Target, a winged helix-turn-helix domain-containing protein from Candidatus Marinimicrobia: MSKMKITQCSQVLNHMLNFGGITSMQAFKAYGITRLSARIHDLEKAGFEISHEVVVQDDGIHYTRYKLKKEYSLGDYIKNRVAKELG

Starting nanobody, numbered sequentially along its chain: EVQLQASGGGLVQAGGSLRLSCAASGRISIGRVFAWFRQAPGKEREFVTAIQWLFGQTSYTDSVKGRFTISRDNAKNTVYLEMNSLKPEDTAVYYCATRRPGLGIDRSNEELYDYWGQGTQVTVSS

Backbone model:
């Protein structure tokens, strides 16, 4: 995984920790992340369980809000980071 | 299921420095927020500063910016408050507290904090 993708995964994780969830609009505006779903997939491969909540607006437009499904200890985080070859 | 023990209080002259410690035990999730509150005699308890456990994002009340620094040591399960340029107005009982993640680092409402330590007295003499 490239340095940019590793940094973006940490930004996404931190956002979910601080604000309870993340959307593509938030990821783009805050971090310049254009492929949030790919970063979510990378985090899921690393062992983070993430819910994909589809939000339907009054005009029929959909977006996904991503949230961690469980709380993780520091030990869990370190294991997941090592499995993803993040260092 | 988190227990907190604050320590490091004492008597110090104005302009002095003091470091408080908050030892945490129990299950600590990576997104937990730890904060310091203080209560001066005859006043309501007020928010001072907070830190997020894993990534270290911080928030400070305006009256302590530039003088106080919150930090944490994940290996020691301890949160610190380094207080510099102390003023008599900083005299208070200082409490550490923790809350669940997900509400933003700058949320200061006491009701959001689910575990509290005993207070430690800080007295700043003129």
């Amino acid at each position: 995984m490239s340095k940019m993708k590793i940094t973006q995964c940490s930004q996404v994780l931190n956002h979910m920790l601080n604000f309870g969830g993340i959307t593509s609009m938030q990821a783009f505006k805050a971090y310049g992340i254009t492929r949030l779903s790919a970063r979510i997939h990378d985090l899921e491969k690393a062992g983070f369980e993430i819910s994909h909540e589809v939000v339907v607006q009054d005009d029929g437009i959909h977006y996904t809000r991503y949230k961690l499904k469980k709380e993780y200890s520091l030990g869990d985080y370190i294991k997941n980071r090592v499995a993803k070859e993040l260092g | 299921e988190v227990q907190l023990q604050a320590s490091g209080g004492g008597l110090v002259q104005a302009g002095g420095s003091l470091r408080l410690s908050c030892a945490a035990s129990g299950r600590i999730s990576i997104g937990r927020v730890f904060a310091w509150f203080r209560q001066a005699p005859g006043k309501e308890r007020e928010f001072v500063t907070a830190i997020q456990w894993l990534f270290g994002q911080t928030s400070y009340t305006d009256s302590v910016k530039g003088r106080f620094t919150i930090s944490r040591d994940n290996a020691k399960n301890t949160v610190y408050l380094e207080m510099n340029s102390l003023k008599p107005e900083d005299t208070a009982v200082y409490y550490c507290a923790t809350r669940r993640p997900g509400l933003g680092i700058d949320r200061s409402n006491e009701e959001l904090y689910d575990y509290w330590g005993q207070g430690t007295q800080v007295t700043v003499s003129s």

All structures and binding effects here were computed, and confirming them would take experiments.

## Design 1: G31I, F55Y

The binder's G31, in CDR1, grazed target L17, while F55, in CDR2, lay against target S10, L13, N14 and L17. Together, G31I and F55Y were predicted to weaken binding greatly. No reliable bound structure emerged. Isoleucine may have crowded the loop, or the tyrosine hydroxyl may have been buried without a partner.

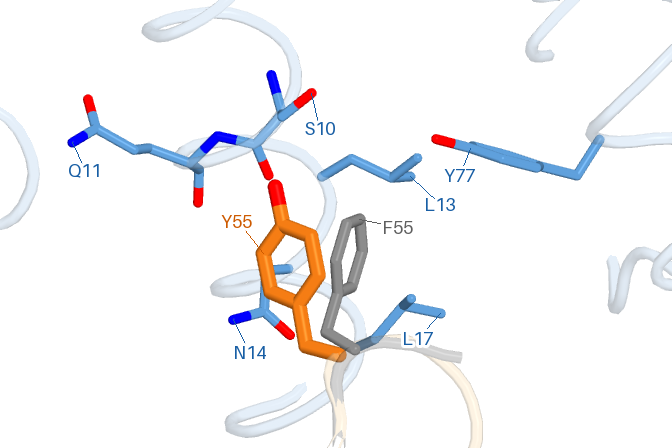
F55Y overlaid on the parent's pose near target S10, L13, N14 and L17, with the old side chain gray, the new one orange and target residues blue. Only one of the repeated predictions is pictured each time, with dashes for its possible hydrogen bonds; the description keeps to bonds found in a majority of the models.

## Design 2: L54T

In CDR2, L54 rested against target Y77. Substituting threonine was predicted to weaken binding. T54 still reached Y77, but contacts shifted elsewhere: binder S29 gained a hydrogen bond to target E71, while binder L103 lost its backbone bond to target N18. The smaller, more polar threonine probably covered the aromatic ring less well.

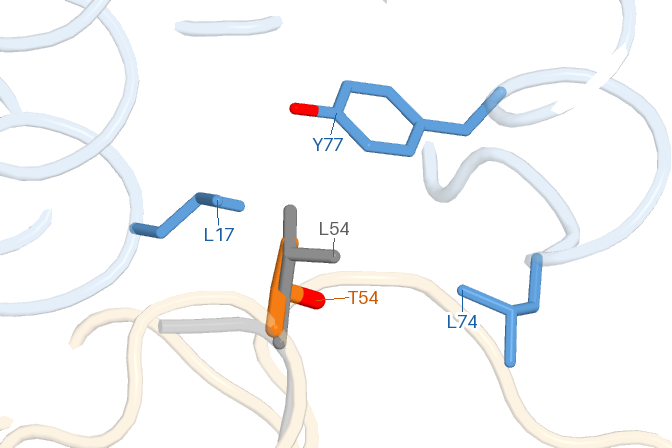
L54T beside target L17, L74 and Y77.

## Design 3: G56D, R100F, P101F, G102N

In CDR3, R100 formed a salt bridge with target E71, P101 brushed target L17, and G102 shared a backbone hydrogen bond with L17. Binder G56 had no stable contact. The four substitutions were predicted to weaken binding sharply, leaving the binder's placement uncertain. Losing the charge pair or reshaping the loop could have been responsible.

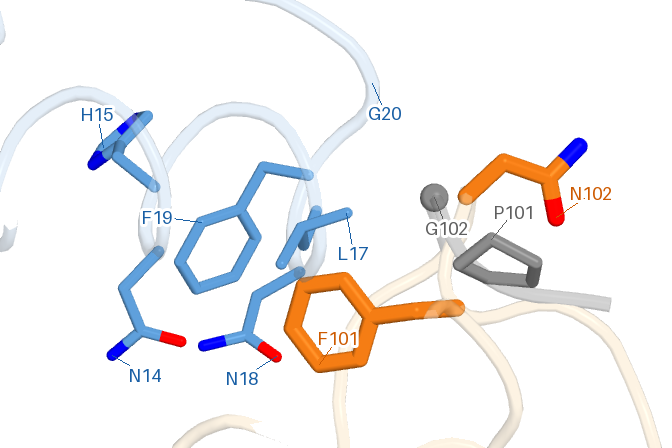
G102N and P101F overlaid on the parent's pose near target L17, N18 and F19.

## Design 4: S29T, G102A

Each substitution added a methyl group, one to binder S29, which touched target E71, and one to binder G102, whose backbone bonded to target L17. Predicted binding weakened greatly, and the complex could not be modelled with confidence. The close backbone approach may have required glycine, although S29T could also have contributed.

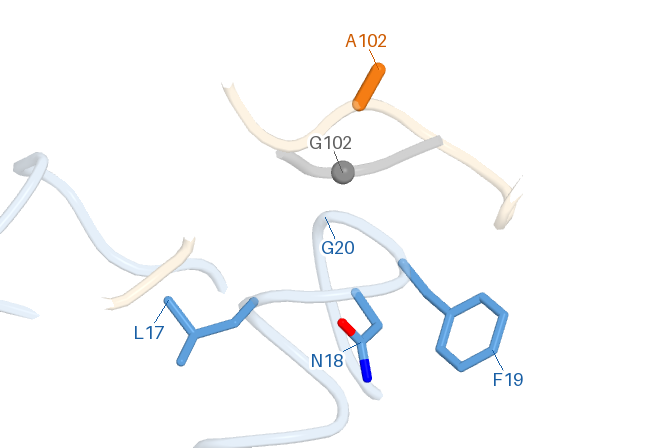
G102A beside target L17, N18, F19 and G20.

## Design 5: S29E, I30L, L54I, F55Y

Binder I30 nestled among target L17, Y72, S73 and Y77, sharing a backbone hydrogen bond with Y72. Binder S29 touched target E71, L54 met target Y77, and F55 covered the target surface around N14. This combination was predicted to weaken binding severely and gave no dependable pose. Target E71 may have repelled the new glutamate, and swapping leucine and isoleucine may have disturbed packing by moving their branch points.

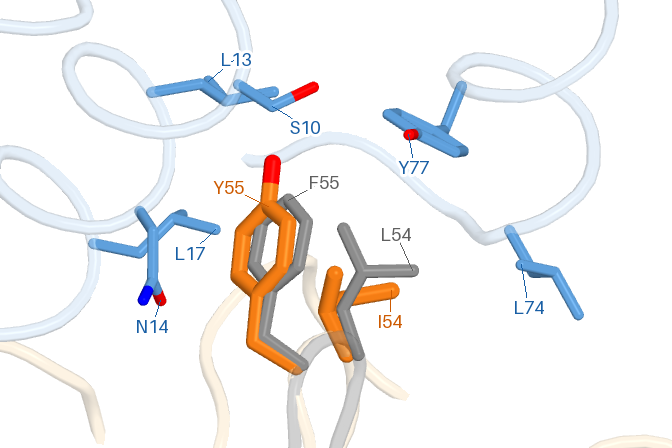
F55Y and L54I overlaid on the parent's pose near target N14, L17 and Y77.

## Design 6: L54F, F55R, G102Y, L103K

Binder L54 and F55 supplied nonpolar contacts around target Y77 and L17, while the backbones of binder G102 and L103 bonded to target L17 and N18. Replacing all four was predicted to weaken binding greatly. The new contacts were unresolved, but a charge on a partly nonpolar patch and a ring in place of glycine were plausible costs.

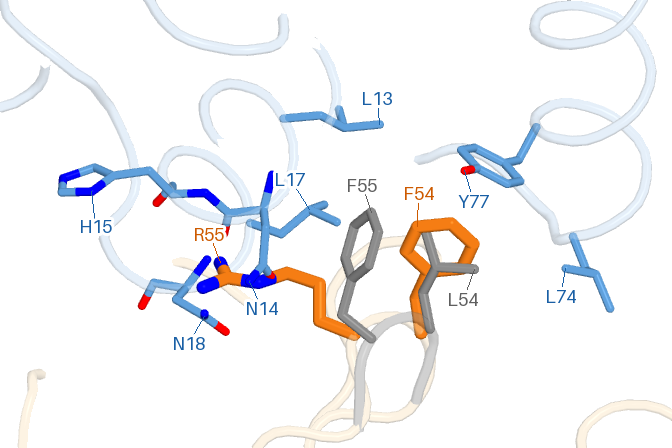
F55R and L54F overlaid on the parent's pose near target N14, L17 and Y77.

## Design 7: Q52V, Q57T

In CDR2, Q52 hydrogen-bonded to target N14 and N18, and Q57 to N18. Shortening both was predicted to weaken binding substantially. No trustworthy complex resulted. Valine's side chain cannot form hydrogen bonds and threonine has less reach, so the target's asparagines probably lost their partners.

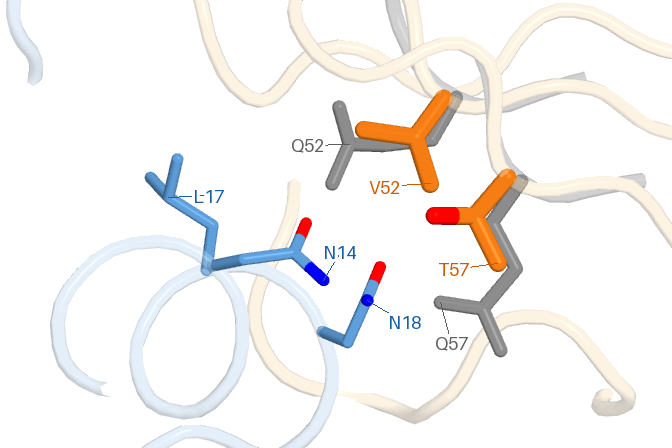
Q52V and Q57T beside target N14, L17 and N18.

## Design 8: R27S, G31S, F55Y, P101V

Binder R27 skimmed target E71, S73 and D76, and binder G31 and P101 grazed target L17. Only F55 was firmly seated, around target N14 and L17. The set was predicted to weaken binding greatly, so the starting nanobody remained the parent. Its bound geometry was uncertain. F55Y was shared with designs 1 and 5, which made it a suspect, but it had not been tried alone.

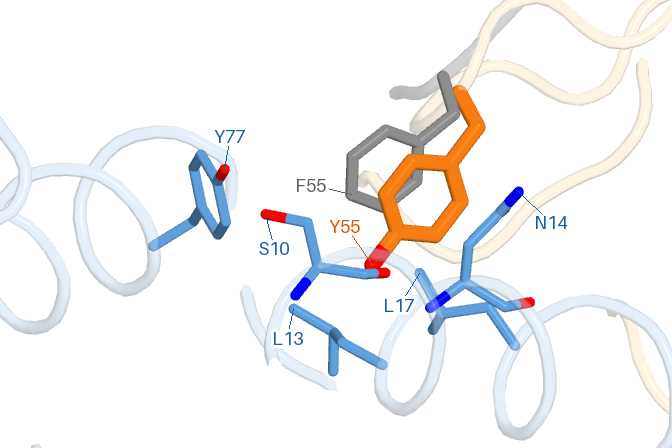
F55Y overlaid on the parent's pose near target S10, L13, N14 and L17.

## Design 9: Q57N, L112K

Binder Q57 hydrogen-bonded to target N18, whereas L112, in CDR3, had no lasting contact. The pair was predicted to strengthen binding, and this design became the parent. N57 bonded to both target N14 and N18, while K112 stayed out of the interface. The shorter amide may have fitted the asparagines better, though its effect could not be separated from that of L112K.

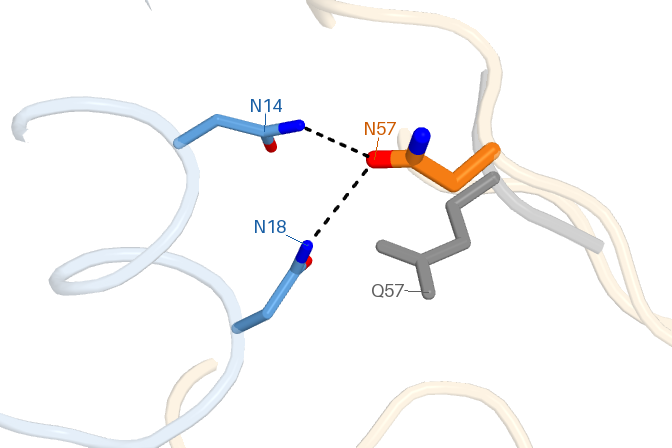
Q57N beside target N14 and N18.

## Design 10: R27Y

In the new parent, R27 in CDR1 formed a salt bridge with target D76. Tyrosine here was predicted to strengthen binding and was carried forward. Y27 lay against target S73 and hydrogen-bonded to its backbone. That fit probably outweighed the salt bridge, since charge pairs often contribute little when exposed to water.

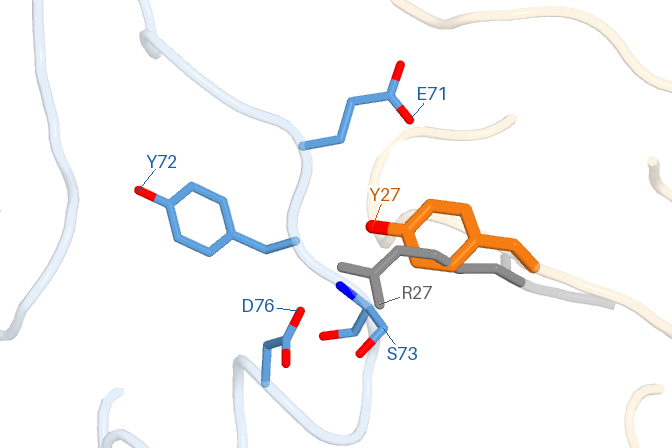
R27Y beside target E71, Y72, S73 and D76.

## Design 11: Y27R, W53L

Binder Y27, which engaged target S73, reverted to arginine, and binder W53, without a persistent target contact, became leucine. Binding was predicted to weaken greatly. R27 regained the salt bridge with target D76, touched S73 and bonded to the backbone of E71, so the contacts did not explain the drop. Because the loss exceeded the gain in design 10, W53 may have mattered indirectly, perhaps by supporting CDR2.

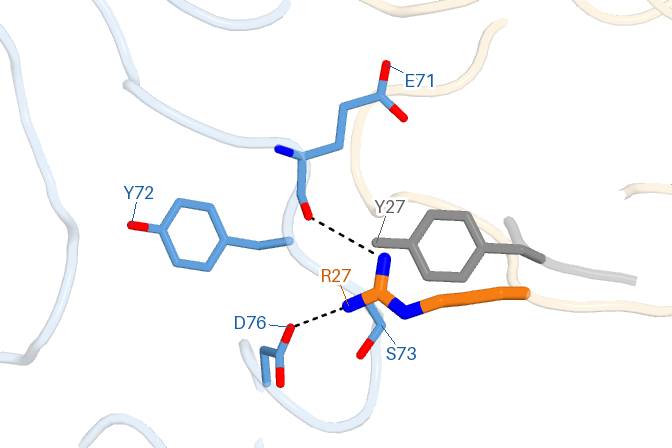
Y27R beside target E71, Y72, S73 and D76.

## Design 12: I30N, F55P

Binder I30 and F55 both touched target L17, with I30 extending toward target Y72 and Y77, and F55 toward target L13 and N14. These substitutions were predicted to weaken binding severely, and no convincing pose was found. Asparagine probably suited the nonpolar patch poorly, while proline removed an aromatic ring and may have distorted CDR2.

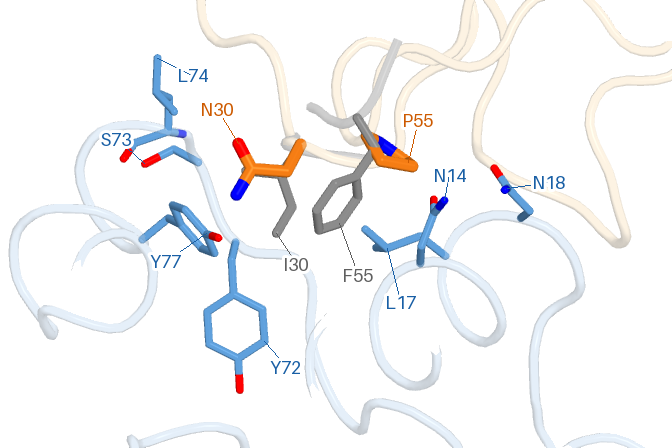
I30N and F55P overlaid on the parent's pose near target L17, Y72 and Y77.

## Design 13: F55Q

The ring of binder F55 covered target S10, L13, N14 and L17. On its own, glutamine was predicted to weaken binding greatly, and design 10 remained the parent. The binder could not be placed reliably. In this background, a flexible amide apparently could not replace the ring's packing.

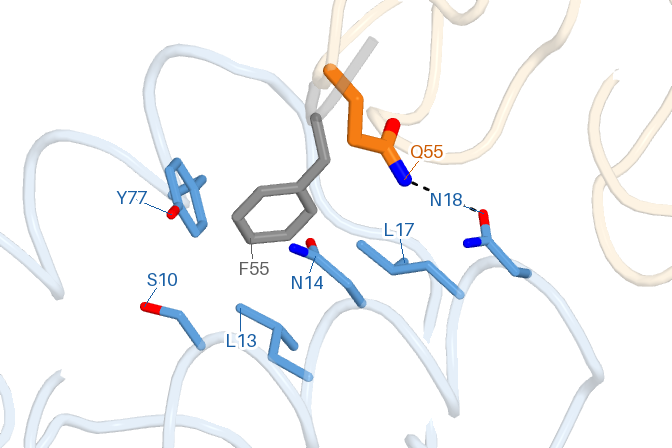
F55Q beside target S10, L13, N14, L17 and N18.

## Design 14: I30V, F55Q, T58P, R107Y

Binder I30 sat among target L17, Y72, S73 and Y77, and binder F55 lay over target N14 and its neighbours. Neither T58 in CDR2 nor R107 in CDR3 held a stable contact. Together, the substitutions were predicted to strengthen binding, making this the parent.

V30 touched target L17, Y72, L74 and Y77 and kept the backbone bond to Y72. Q55 rested on target N14 and hydrogen-bonded to N18. Binder Y27, S29 and P101 gained contacts with target E71, while binder Q52 and N57 lost their bonds to target N14. Given design 13, one or more of the accompanying substitutions probably let the loops settle in a way that accommodated glutamine.

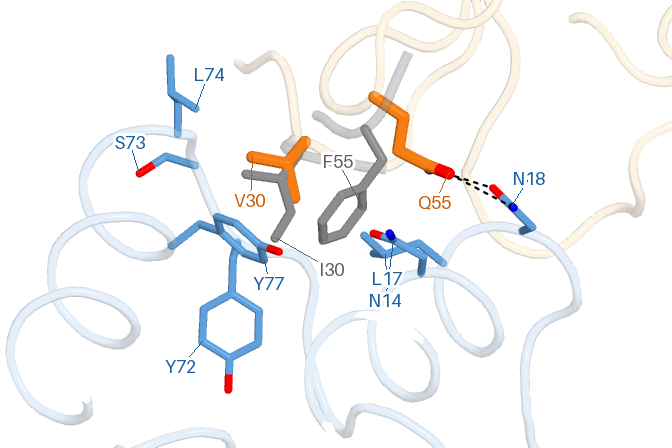
I30V and F55Q beside target N14, L17, N18, Y72, L74 and Y77.

## Design 15: L54A, R100T

Binder L54 leaned on target Y77, and binder R100 paired with target E71. Trimming both was predicted to weaken binding sharply, with no dependable structure to inspect. Lost nonpolar contact, the missing salt bridge or both were likely causes.

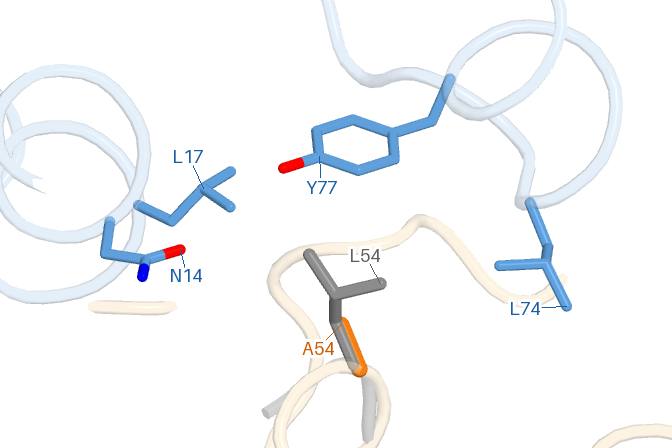
L54A overlaid on the parent's pose near target L17, L74 and Y77.

## Design 16: G102R

Binder G102 hydrogen-bonded to target L17, backbone to backbone. Arginine alone was predicted to weaken binding greatly, leaving the pose uncertain. As with the designs containing asparagine, alanine or tyrosine here, a side chain may have blocked the close approach or disfavored a backbone conformation open to glycine.

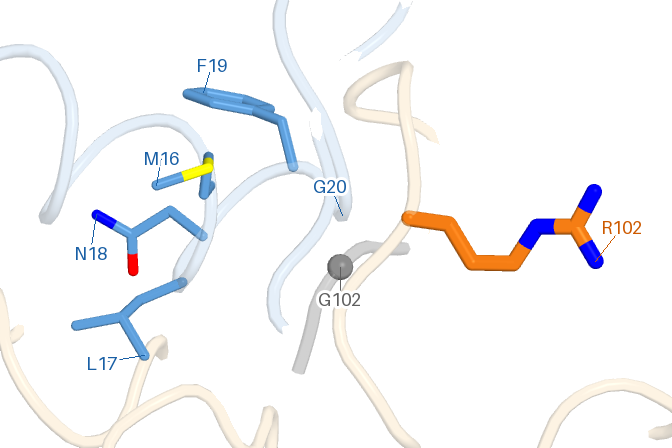
G102R beside target M16, L17, N18, F19 and G20.

## What the predictions favored

Design 14 was the best overall and was predicted to bind far more strongly than the start. It carried R27Y, I30V, F55Q, Q57N, T58P, R107Y and L112K.

Final sequence: EVQLQASGGGLVQAGGSLRLSCAASGYISVGRVFAWFRQAPGKEREFVTAIQWLQGNPSYTDSVKGRFTISRDNAKNTVYLEMNSLKPEDTAVYYCATRRPGLGIDYSNEEKYDYWGQGTQVTVSS

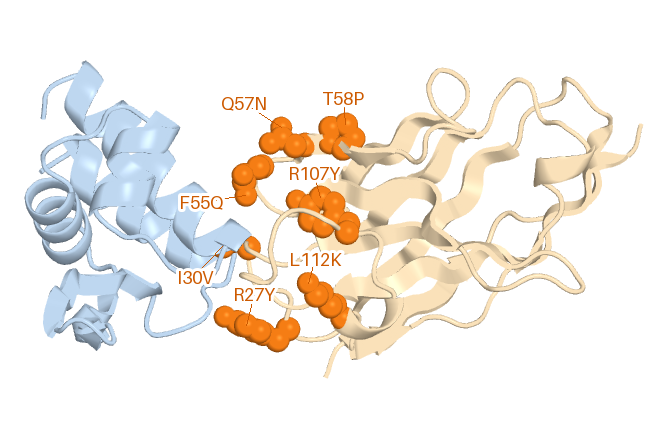
The final complex, with the target pale blue, the binder pale orange and side chains that differ from the start as orange spheres.

The predictions favored aliphatic side chains at binder positions 30 and 54, covering the target patch around L17, L74 and Y77. Near target N14 and N18, they favored amides at binder positions 52 and 57. Position 55 accepted phenylalanine, or glutamine only alongside the other substitutions of design 14. Along target E71 to S73, they preferred tyrosine to arginine at binder position 27, while binder S29 and R100 gave E71 a hydrogen bond and an opposite charge. In CDR3, G102 and G104 paired with the backbone of target L17 and N18.

The clearest things to avoid were a side chain at binder position 102 and a small polar residue at 54. Tyrosine at 55 and the loss of Q52, W53 or R100 also looked unfavorable, although these were tried only in combination.